# Side-chain changes in a nanobody against MinC

The target was MinC from Pseudomonadota, an inhibitor of septum formation in bacterial cell division. Its site consisted mostly of β-strands, with hydrophobic side chains bordered by polar and charged ones. Every structure and binding outcome reported here was computed, not measured.

Target sequence: MESARAAGLAAAPDAPPARAEAPAAEVREVVREVVHEVEVVREVPVAGPGTVVVDKPLRSGQQVYARGADLVVMAVVSFGAEVIADGNIHVYAPLRGRAIAGARGNTEARIFSTCLEPQLVSIAGIYRTTETELPDNVRGKPAQVRLDGEKLLFEPLA

Starting nanobody: QVQLVESGGGLVQAGGSLRLSCTASGRTSDIYVTAWFRQAPGKERDRVSAIMHSADITWYHDSVKGRFTISRDNAKNTVYLQMNSLKPEDTAVYYCAADVRLRSSGGDSFDYWGQGTQVTVSS

Here is the predicted structure of the unmutated complex.
């Protein structure tokens, strides 16, 4: 049986630092020092690679997928761009494209943004297109998205 | 602008398996999500499973998890629902649906629907 293919809709070759760079804490430390030197390590079987950080804007047609990890995006996710994670997604910038958290079924995953204006959000396969229907208290504002049962809830980060 | 054709339904004994196919034609590149729904006589239509075409991300209703598998063959524009360990409660008309727009309708409405295929699971 052919399983789901993550690469079916890759828009461009991976966004520039899109790869899971690291397992857990050790890699986070190395990444911090490495702003100028080092490296990514290997695949740790259990802990997962931790957190993938993307600090460049994502433009239409670009996709980043943090497999087995959380994703932190420090720049705009433009309309037509797509960010995916098996864990949580944090966008500390306008989120205007698509965000897909908990992509392998983690119903506890959340999406956070300092400016929530997405085309589409999804957690664990439950999705909503939200560009024009978000309540005023979350649209374009700091907000989170979480599942409650089969409903996506949109809540201010106040 | 998108047409969906289901196939693979039929009669099967409890514990058996069936594989449903949903073949899309027309502007298939616009499809974001394909889903399977089912409706038993006298009941409301329920969402059974879905696949987001971005990265083939899947969802399953709790009543079918572990028994049903949704998958996609992009080259054939076809989405499959492999149904294993079938129970009489799975008896229903199964519909394929596709959502192609950011906002074409609210809530549970999908933009395009197939005609449905009957699945009957006998005791």
């Amino acid at each position: 049986m052919e399983s789901a293919r993550a690469a079916g809709l890759a828009a461009a070759p991976d966004a520039p630092p899109a790869r899971a760079e690291a397992p857990a804490a050790e890699v986070r430390e190395v990444v911090r020092e490495v702003v100028h030197e080092v490296e990514v390590v290997r695949e740790v079987p259990v802990a997962g690679p931790g957190t993938v950080v993307v600090d460049k804007p994502l433009r239409s047609g670009q996709q980043v997928y943090a497999r087995g990890a959380d994703l932190v995006v420090m720049a705009v996710v433009s309309f037509g761009a797509e960010v995916i994670a098996d864990g949580n997604i944090h966008v500390y910038a306008p989120l205007r494209g698509r965000a897909i958290a908990g992509a392998r079924g983690n119903t506890e995953a959340r999406i956070f943004s300092t400016c929530l204006e997405p085309q589409l959000v999804s957690i664990a396969g439950i999705y909503r297109t939200t560009e024009t229907e978000l309540p005023d208290n979350v649209r374009g504002k700091p907000a989170q998205v979480r599942l409650d049962g089969e409903k996506l809830l949109f809540e201010p980060l106040a | 602008q998108v047409q969906l054709v289901e196939s693979g339904g039929g009669l099967v004994q409890a514990g058996g398996s069936l594989r449903l196919s949903c073949t899309a034609s027309g502007r298939t590149s616009d499809i974001y999500v394909t889903a399977w729904f089912r409706q038993a006589p006298g009941k409301e239509r329920d969402r059974v499973s879905a696949i987001m075409h971005s990265a083939d991300i899947t969802w399953y209703h709790d009543s079918v998890k572990g028994r049903f598998t949704i998958s996609r063959d992009n080259a054939k524009n076809t989405v499959y629902l492999q149904m294993n360990s079938l129970k009489p409660e799975d008896t229903a008309v199964y519909y394929c649906a596709a959502d192609v727009r950011l906002r074409s309708s609210g809530g549970d409405s999908f933009d395009y629907w197939g005609q449905g295929t009957q699945v009957t699971v006998s005791s």

Residues were numbered sequentially along each chain, without an antibody numbering scheme. Every change was in the nanobody, and each mutant was built on and compared with the working design, initially the starting sequence.

## Ile57 to Leu, Leu102 to Thr

Ile57 in CDR2 lay against MinC Ile100 and Ala103, and Leu102 in CDR3 against MinC Phe79, Gln119 and Glu131. With both changes made, predicted binding went down. No reliable pose emerged, possibly because leucine altered the fit of one contact while the smaller threonine thinned the other.

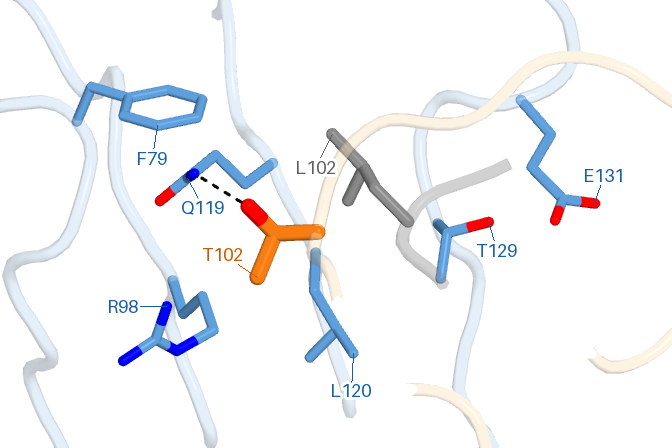
Leu102 to Thr near MinC Phe79, Gln119 and Glu131, with the old side chain gray, the new one orange and target residues blue. Each close-up shows one of several predicted models, with close polar atoms joined by dashes; some don't hold up in repeat predictions, and the text doesn't count them.

## Asp56 to Gly, Asp99 to Glu, Leu102 to Arg, Phe110 to Val

Asp56 in CDR2 had no lasting contact. In CDR3, Asp99 hydrogen-bonded to MinC Tyr127, Phe110 grazed it, and Leu102 sat as before. These changes decreased predicted affinity. The binding mode was uncertain; a longer acid at 99 or a charge at 102 may have fitted poorly.

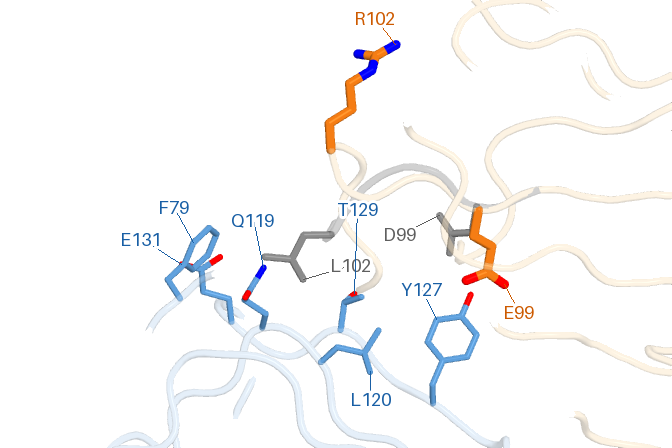
Leu102 to Arg and Asp99 to Glu, overlaid on the earlier pose near MinC Phe79, Gln119 and Tyr127.

## Asp56 to Gly, Asp99 to Asn

This mutant removed two charges, from the non-contacting Asp56 and from Asp99, the partner of MinC Tyr127. The computed verdict was an impaired binder, with no dependable placement. An amide may accept the tyrosine's hydrogen bond less well than a carboxylate, although Gly56 could also have loosened CDR2.

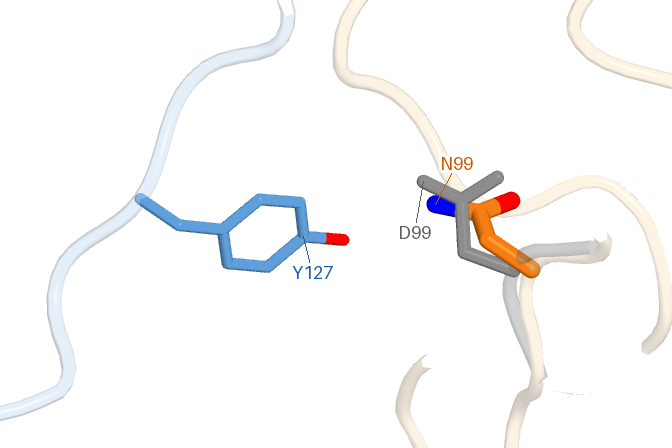
Asp99 to Asn, overlaid on the earlier pose beside MinC Tyr127.

## Asp56 to Tyr, Thr58 to Val, Trp59 to Lys, Phe110 to Trp

In CDR2, Trp59 rested on MinC Ile126, while Asp56 and Thr58 made no persistent contact. Phe110 only brushed MinC Tyr127. The predicted outcome was a loss of affinity. The complex was poorly defined, perhaps because lysine could not replace a broad ring over isoleucine.

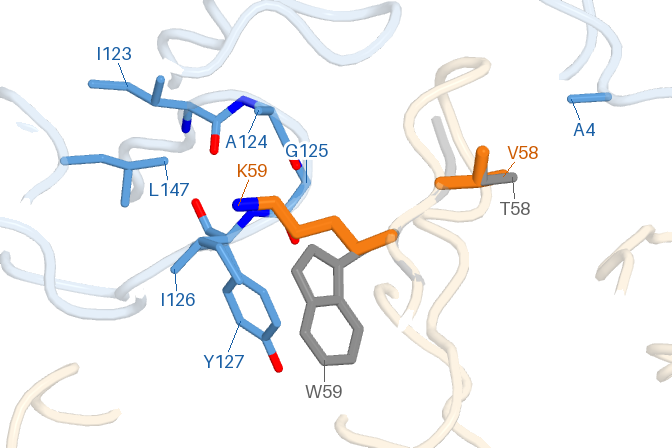
Trp59 to Lys and Thr58 to Val, overlaid on the earlier pose near MinC Gly125, Ile126 and Tyr127.

## Val33 to Ile, Asp56 to Arg, Arg101 to Pro, Phe110 to Asp

Val33 in CDR1 packed against MinC Tyr127. Asp56 was unengaged, and Arg101 and Phe110 in CDR3 skimmed MinC Thr129 and Tyr127, respectively. In the model, this mutant underperformed the working design and found no clear pose. Crowding at 33 and a proline-constrained CDR3 were both possible causes.

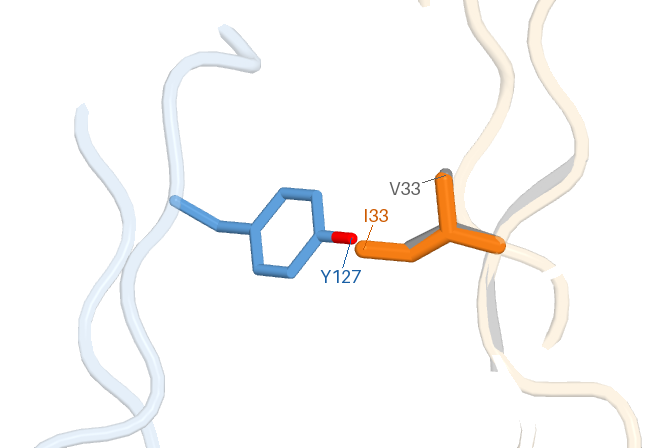
Val33 to Ile, overlaid on the earlier pose beside MinC Tyr127.

## Ala50 to Trp, Ser105 to Lys

Neither Ala50 in CDR2 nor Ser105 in CDR3 touched MinC consistently. The predicted consequence for complex formation was a large gain, and this mutant became the working design.

Trp50 packed against MinC Ile126 and Tyr127 and hydrogen-bonded to the backbone of Gly125. The pose shifted: nanobody Tyr32 traded its hydrogen bond to MinC Arg98 for one to Glu82, and nanobody Ser54 gained one to MinC Gln63. Tryptophan offers both a wide nonpolar face and an NH donor, which suited this strand edge. It was the likelier contributor because Lys105 made no stable contact, but neither change was tested alone.

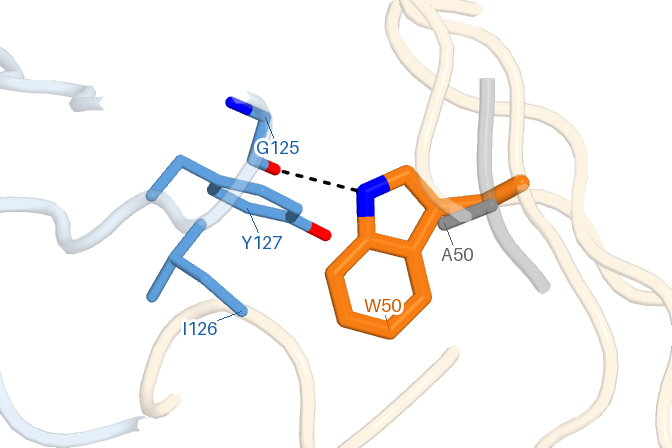
Ala50 to Trp beside MinC Gly125, Ile126 and Tyr127.

## Met52 to Leu, Ser104 to Asp

Met52 in CDR2 now lay against MinC Ile100, Leu120 and Tyr127, and the Ser104 backbone in CDR3 hydrogen-bonded to MinC Thr129 and Glu131. When both were replaced, predicted binding fell sharply. No trustworthy pose remained. Branched leucine may have fitted less well than flexible methionine, or Asp104 may have disturbed the loop.

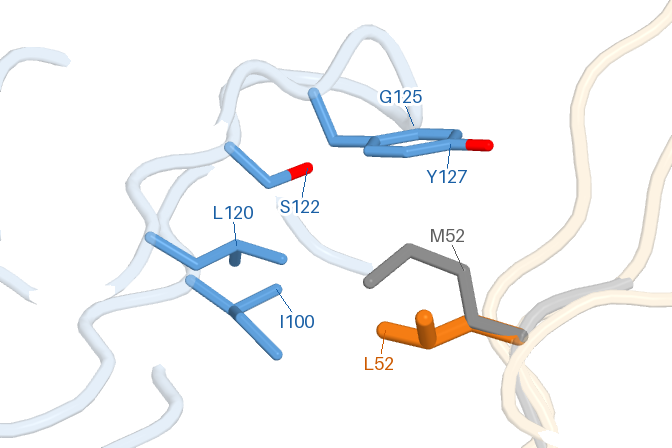
Met52 to Leu, overlaid on the earlier pose among MinC Ile100, Leu120 and Tyr127.

## Met52 to Val, Asp99 to Val

Both original residues contacted MinC Tyr127, Met52 by packing and Asp99 by a hydrogen bond. The two changes greatly decreased modelled affinity and left the pose unresolved. Valine is shorter than methionine and its side chain cannot hydrogen-bond, so both contacts plausibly suffered.

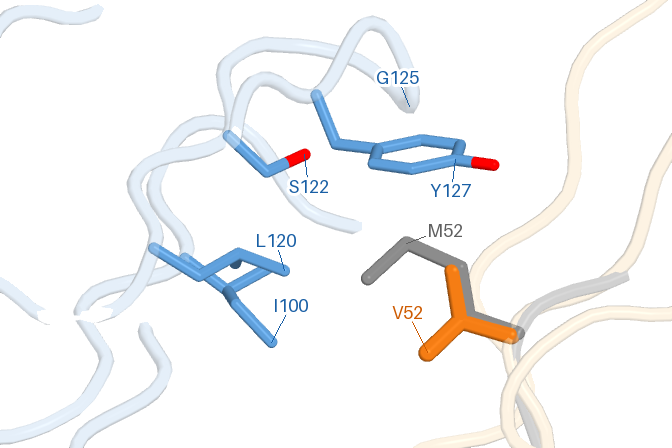
Met52 to Val, overlaid on the earlier pose among MinC Ile100, Leu120 and Tyr127.

## Trp50 to Ala, Ile57 to Thr, Leu102 to Phe, Ser104 to Asp

Trp50 covered MinC Gly125 to Tyr127, and Ile57 met MinC Ile100 and Ala103. Leu102 now touched MinC Leu120 and Thr129, and the Ser104 backbone bonded to MinC Thr129 and Glu131. The computed verdict was a severely impaired binder, without a credible pose. Shrinking residues 50 and 57 probably removed useful nonpolar surface, though the four effects could not be separated.

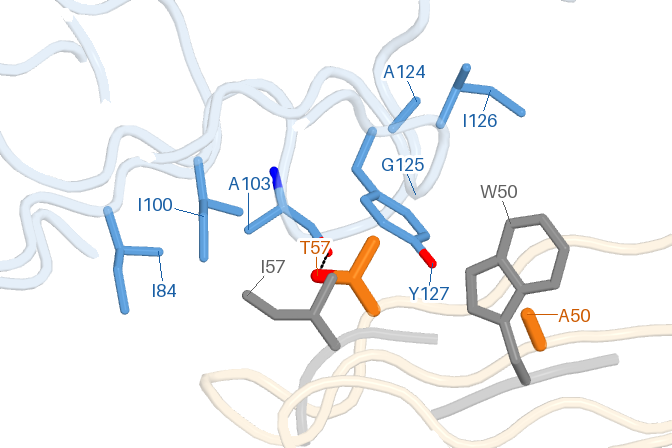
Ile57 to Thr and Trp50 to Ala near MinC Ile100, Ala103, Ile126 and Tyr127.

## Ser104 to Asp, Gly106 to Asp

In CDR3, Ser104 reached MinC Thr129 and Glu131 through its backbone, and Gly106 lightly touched MinC Tyr127. The predicted outcome was a loss of affinity.

Asp104 nevertheless formed a salt bridge with MinC Arg128, hydrogen-bonded to Thr132 and kept the backbone bond to Thr129, while Asp106 made no regular contact. These contacts did not explain the loss. Added negative charge near MinC Glu131, or reduced flexibility at 106, may have outweighed them.

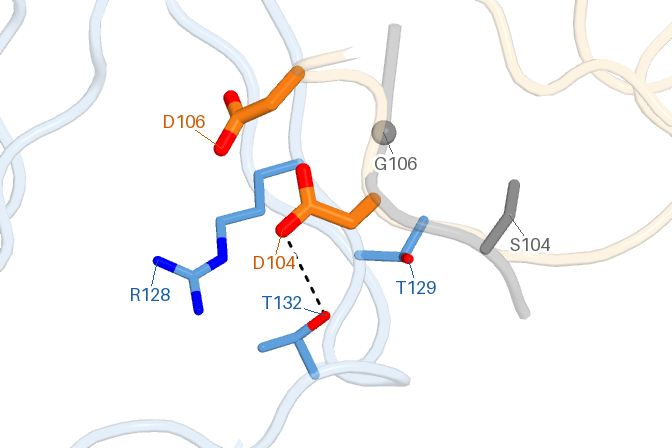
Ser104 to Asp and Gly106 to Asp near MinC Arg128, Thr129 and Thr132, with the old binder overlaid on the new pose.

## Ala55 to Val, Gly106 to Tyr

Ala55 in CDR2 sat against MinC Tyr65, and Gly106 was at the fringe of MinC Tyr127. This mutant was predicted to perform far below the working design and could not be placed reliably. Both changes added bulk, suggesting limited room at one or both positions.

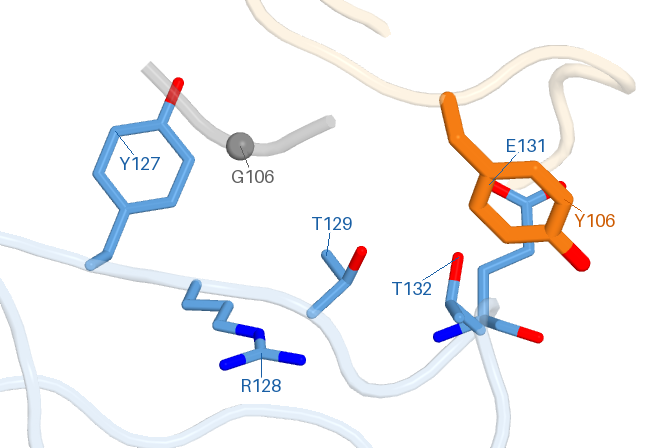
Gly106 to Tyr, overlaid on the earlier pose near MinC Tyr127, Arg128 and Thr129.

## His53 to Leu, Arg101 to Asn, Ser104 to Gly, Gly107 to Ser

His53 in CDR2 and Arg101 in CDR3 had no sustained contact. The Ser104 backbone bonded to MinC Thr129 and Glu131, and that of Gly107, also in CDR3, to MinC Tyr127. The modelled effect on complex formation was a gain, and all four changes entered the working design.

Ser107 packed against MinC Tyr127 and bonded to its backbone through both main chain and side chain. Gly104 kept the bond to MinC Thr129, and nanobody Lys105 gained a backbone-to-backbone bond with that residue. Leu53 and Asn101 remained unengaged. Closer pairing of CDR3 with the target strand was a plausible explanation, although no single change was isolated.

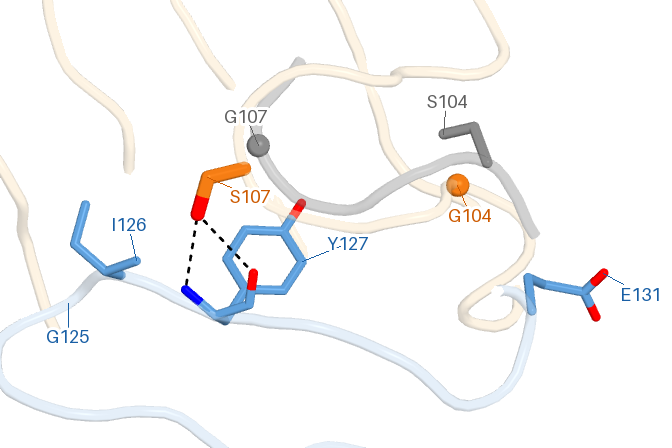
Ser104 to Gly and Gly107 to Ser near MinC Ile126, Tyr127 and Glu131.

## Lys105 to Ser, Ser107 to Gly

Lys105 paired with the MinC Thr129 backbone and leaned on Glu131, while Ser107 held MinC Tyr127. With both returned to their starting identities, predicted binding went down. Ser105 only grazed MinC Tyr127 and Thr129, and Gly107 kept just a backbone bond to Tyr127. The lysine, the serine or both therefore appeared to help secure CDR3.

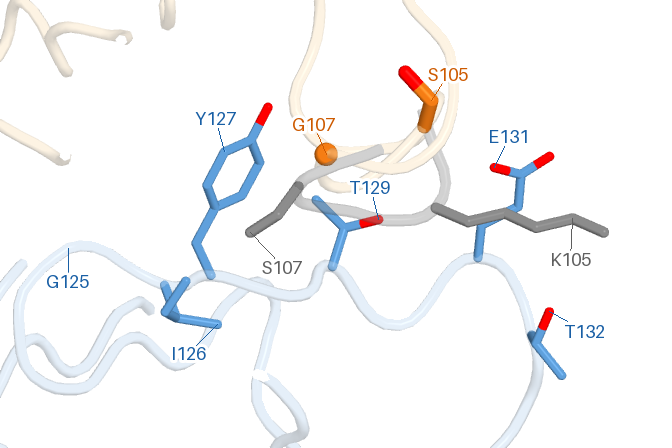
Lys105 to Ser and Ser107 to Gly near MinC Tyr127, Thr129 and Glu131.

## Val33 to Phe, Ser54 to Tyr, Asp99 to Glu, Ser107 to Gly

Val33, Asp99 and Ser107 all contacted MinC Tyr127, and Ser54 in CDR2 hydrogen-bonded to MinC Gln63 and Glu82. These changes markedly decreased expected affinity, and no definite pose was obtained. Glycine at 107 had been compatible with a pose before, so crowding by the three larger side chains was a likely factor.

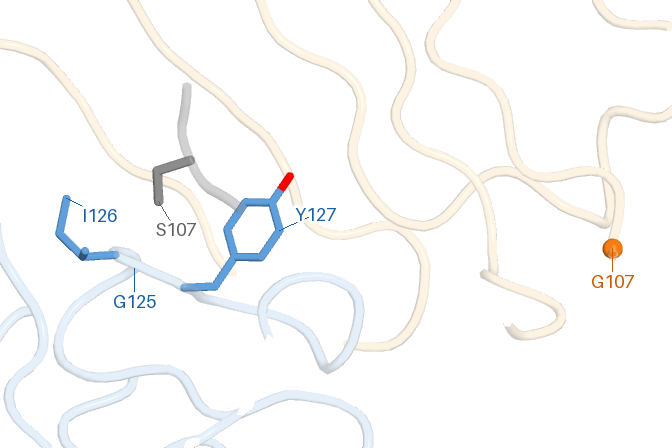
Ser107 to Gly, overlaid on the earlier pose beside MinC Gly125, Ile126 and Tyr127.

## Lys105 to Ser, Phe110 to Tyr

Lys105 contacted MinC Thr129 and Glu131, and Phe110 by now packed against MinC Tyr127. The computed verdict was a much poorer binder, with an uncertain pose. Ser105 had not abolished the pose earlier, which suggested that the added hydroxyl at 110 was poorly accommodated, at least in this combination.

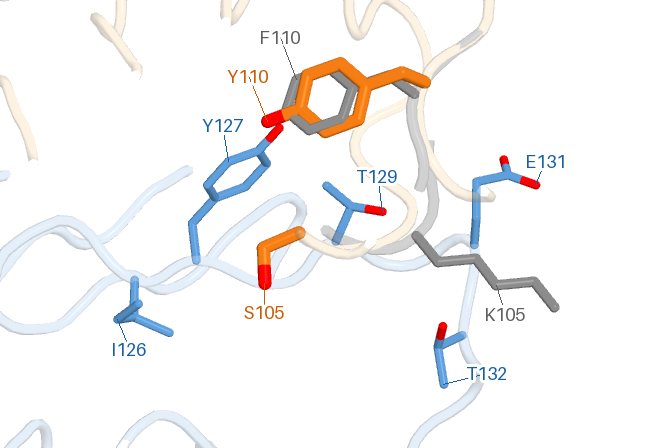
Lys105 to Ser and Phe110 to Tyr, overlaid on the earlier pose near MinC Tyr127, Thr129 and Glu131.

## The resulting design

The best design carried Ala50 to Trp, His53 to Leu, Arg101 to Asn, Ser104 to Gly, Ser105 to Lys and Gly107 to Ser. Its interface was modelled with confidence, and it was predicted to bind far better than the starting nanobody.

Final nanobody: QVQLVESGGGLVQAGGSLRLSCTASGRTSDIYVTAWFRQAPGKERDRVSWIMLSADITWYHDSVKGRFTISRDNAKNTVYLQMNSLKPEDTAVYYCAADVNLRGKGSDSFDYWGQGTQVTVSS

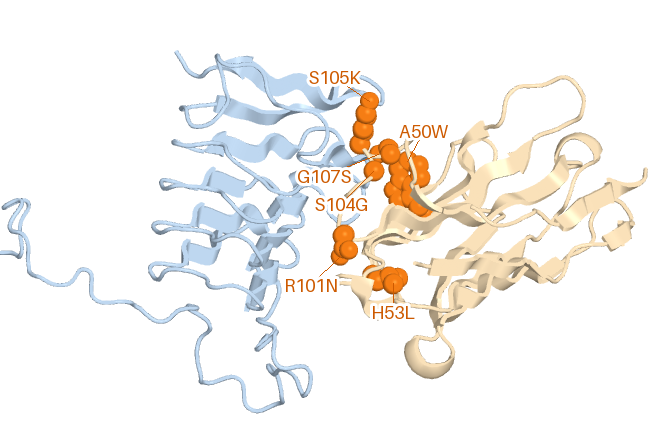
The final complex, with MinC pale blue, the nanobody pale orange and side chains differing from the start as orange spheres.

## What the predictions favored

The predictions favored a binder built around MinC Tyr127 and its strand. Nanobody Val33, Met52 and Phe110 supplied nonpolar packing against this tyrosine, and Asp99 a short acidic hydrogen-bond partner. Large aromatics at 50 and 59 covered MinC Gly125 and Ile126, with Trp50 also bonding to the backbone. In CDR3, Gly104, Lys105 and Ser107 provided hydrogen bonds along MinC Tyr127 and Thr129, and the lysine lay against Glu131.

Around this core, nanobody Ala55, Ile57 and Leu102 made hydrophobic contacts with MinC Tyr65, Ile100 and Leu120, respectively. The hydroxyl-bearing Tyr32 and Ser54 bonded to MinC Glu82, and framework Arg47 formed a salt bridge with MinC Glu150.

The models disfavored mutants that replaced Met52, Asp99 or either interface tryptophan, enlarged residues 33, 54, 55 or 106, or added acids at 104 and 106, even with a new salt bridge. Because changes were always tested in groups, these cautions applied more firmly to the combinations than to any one residue.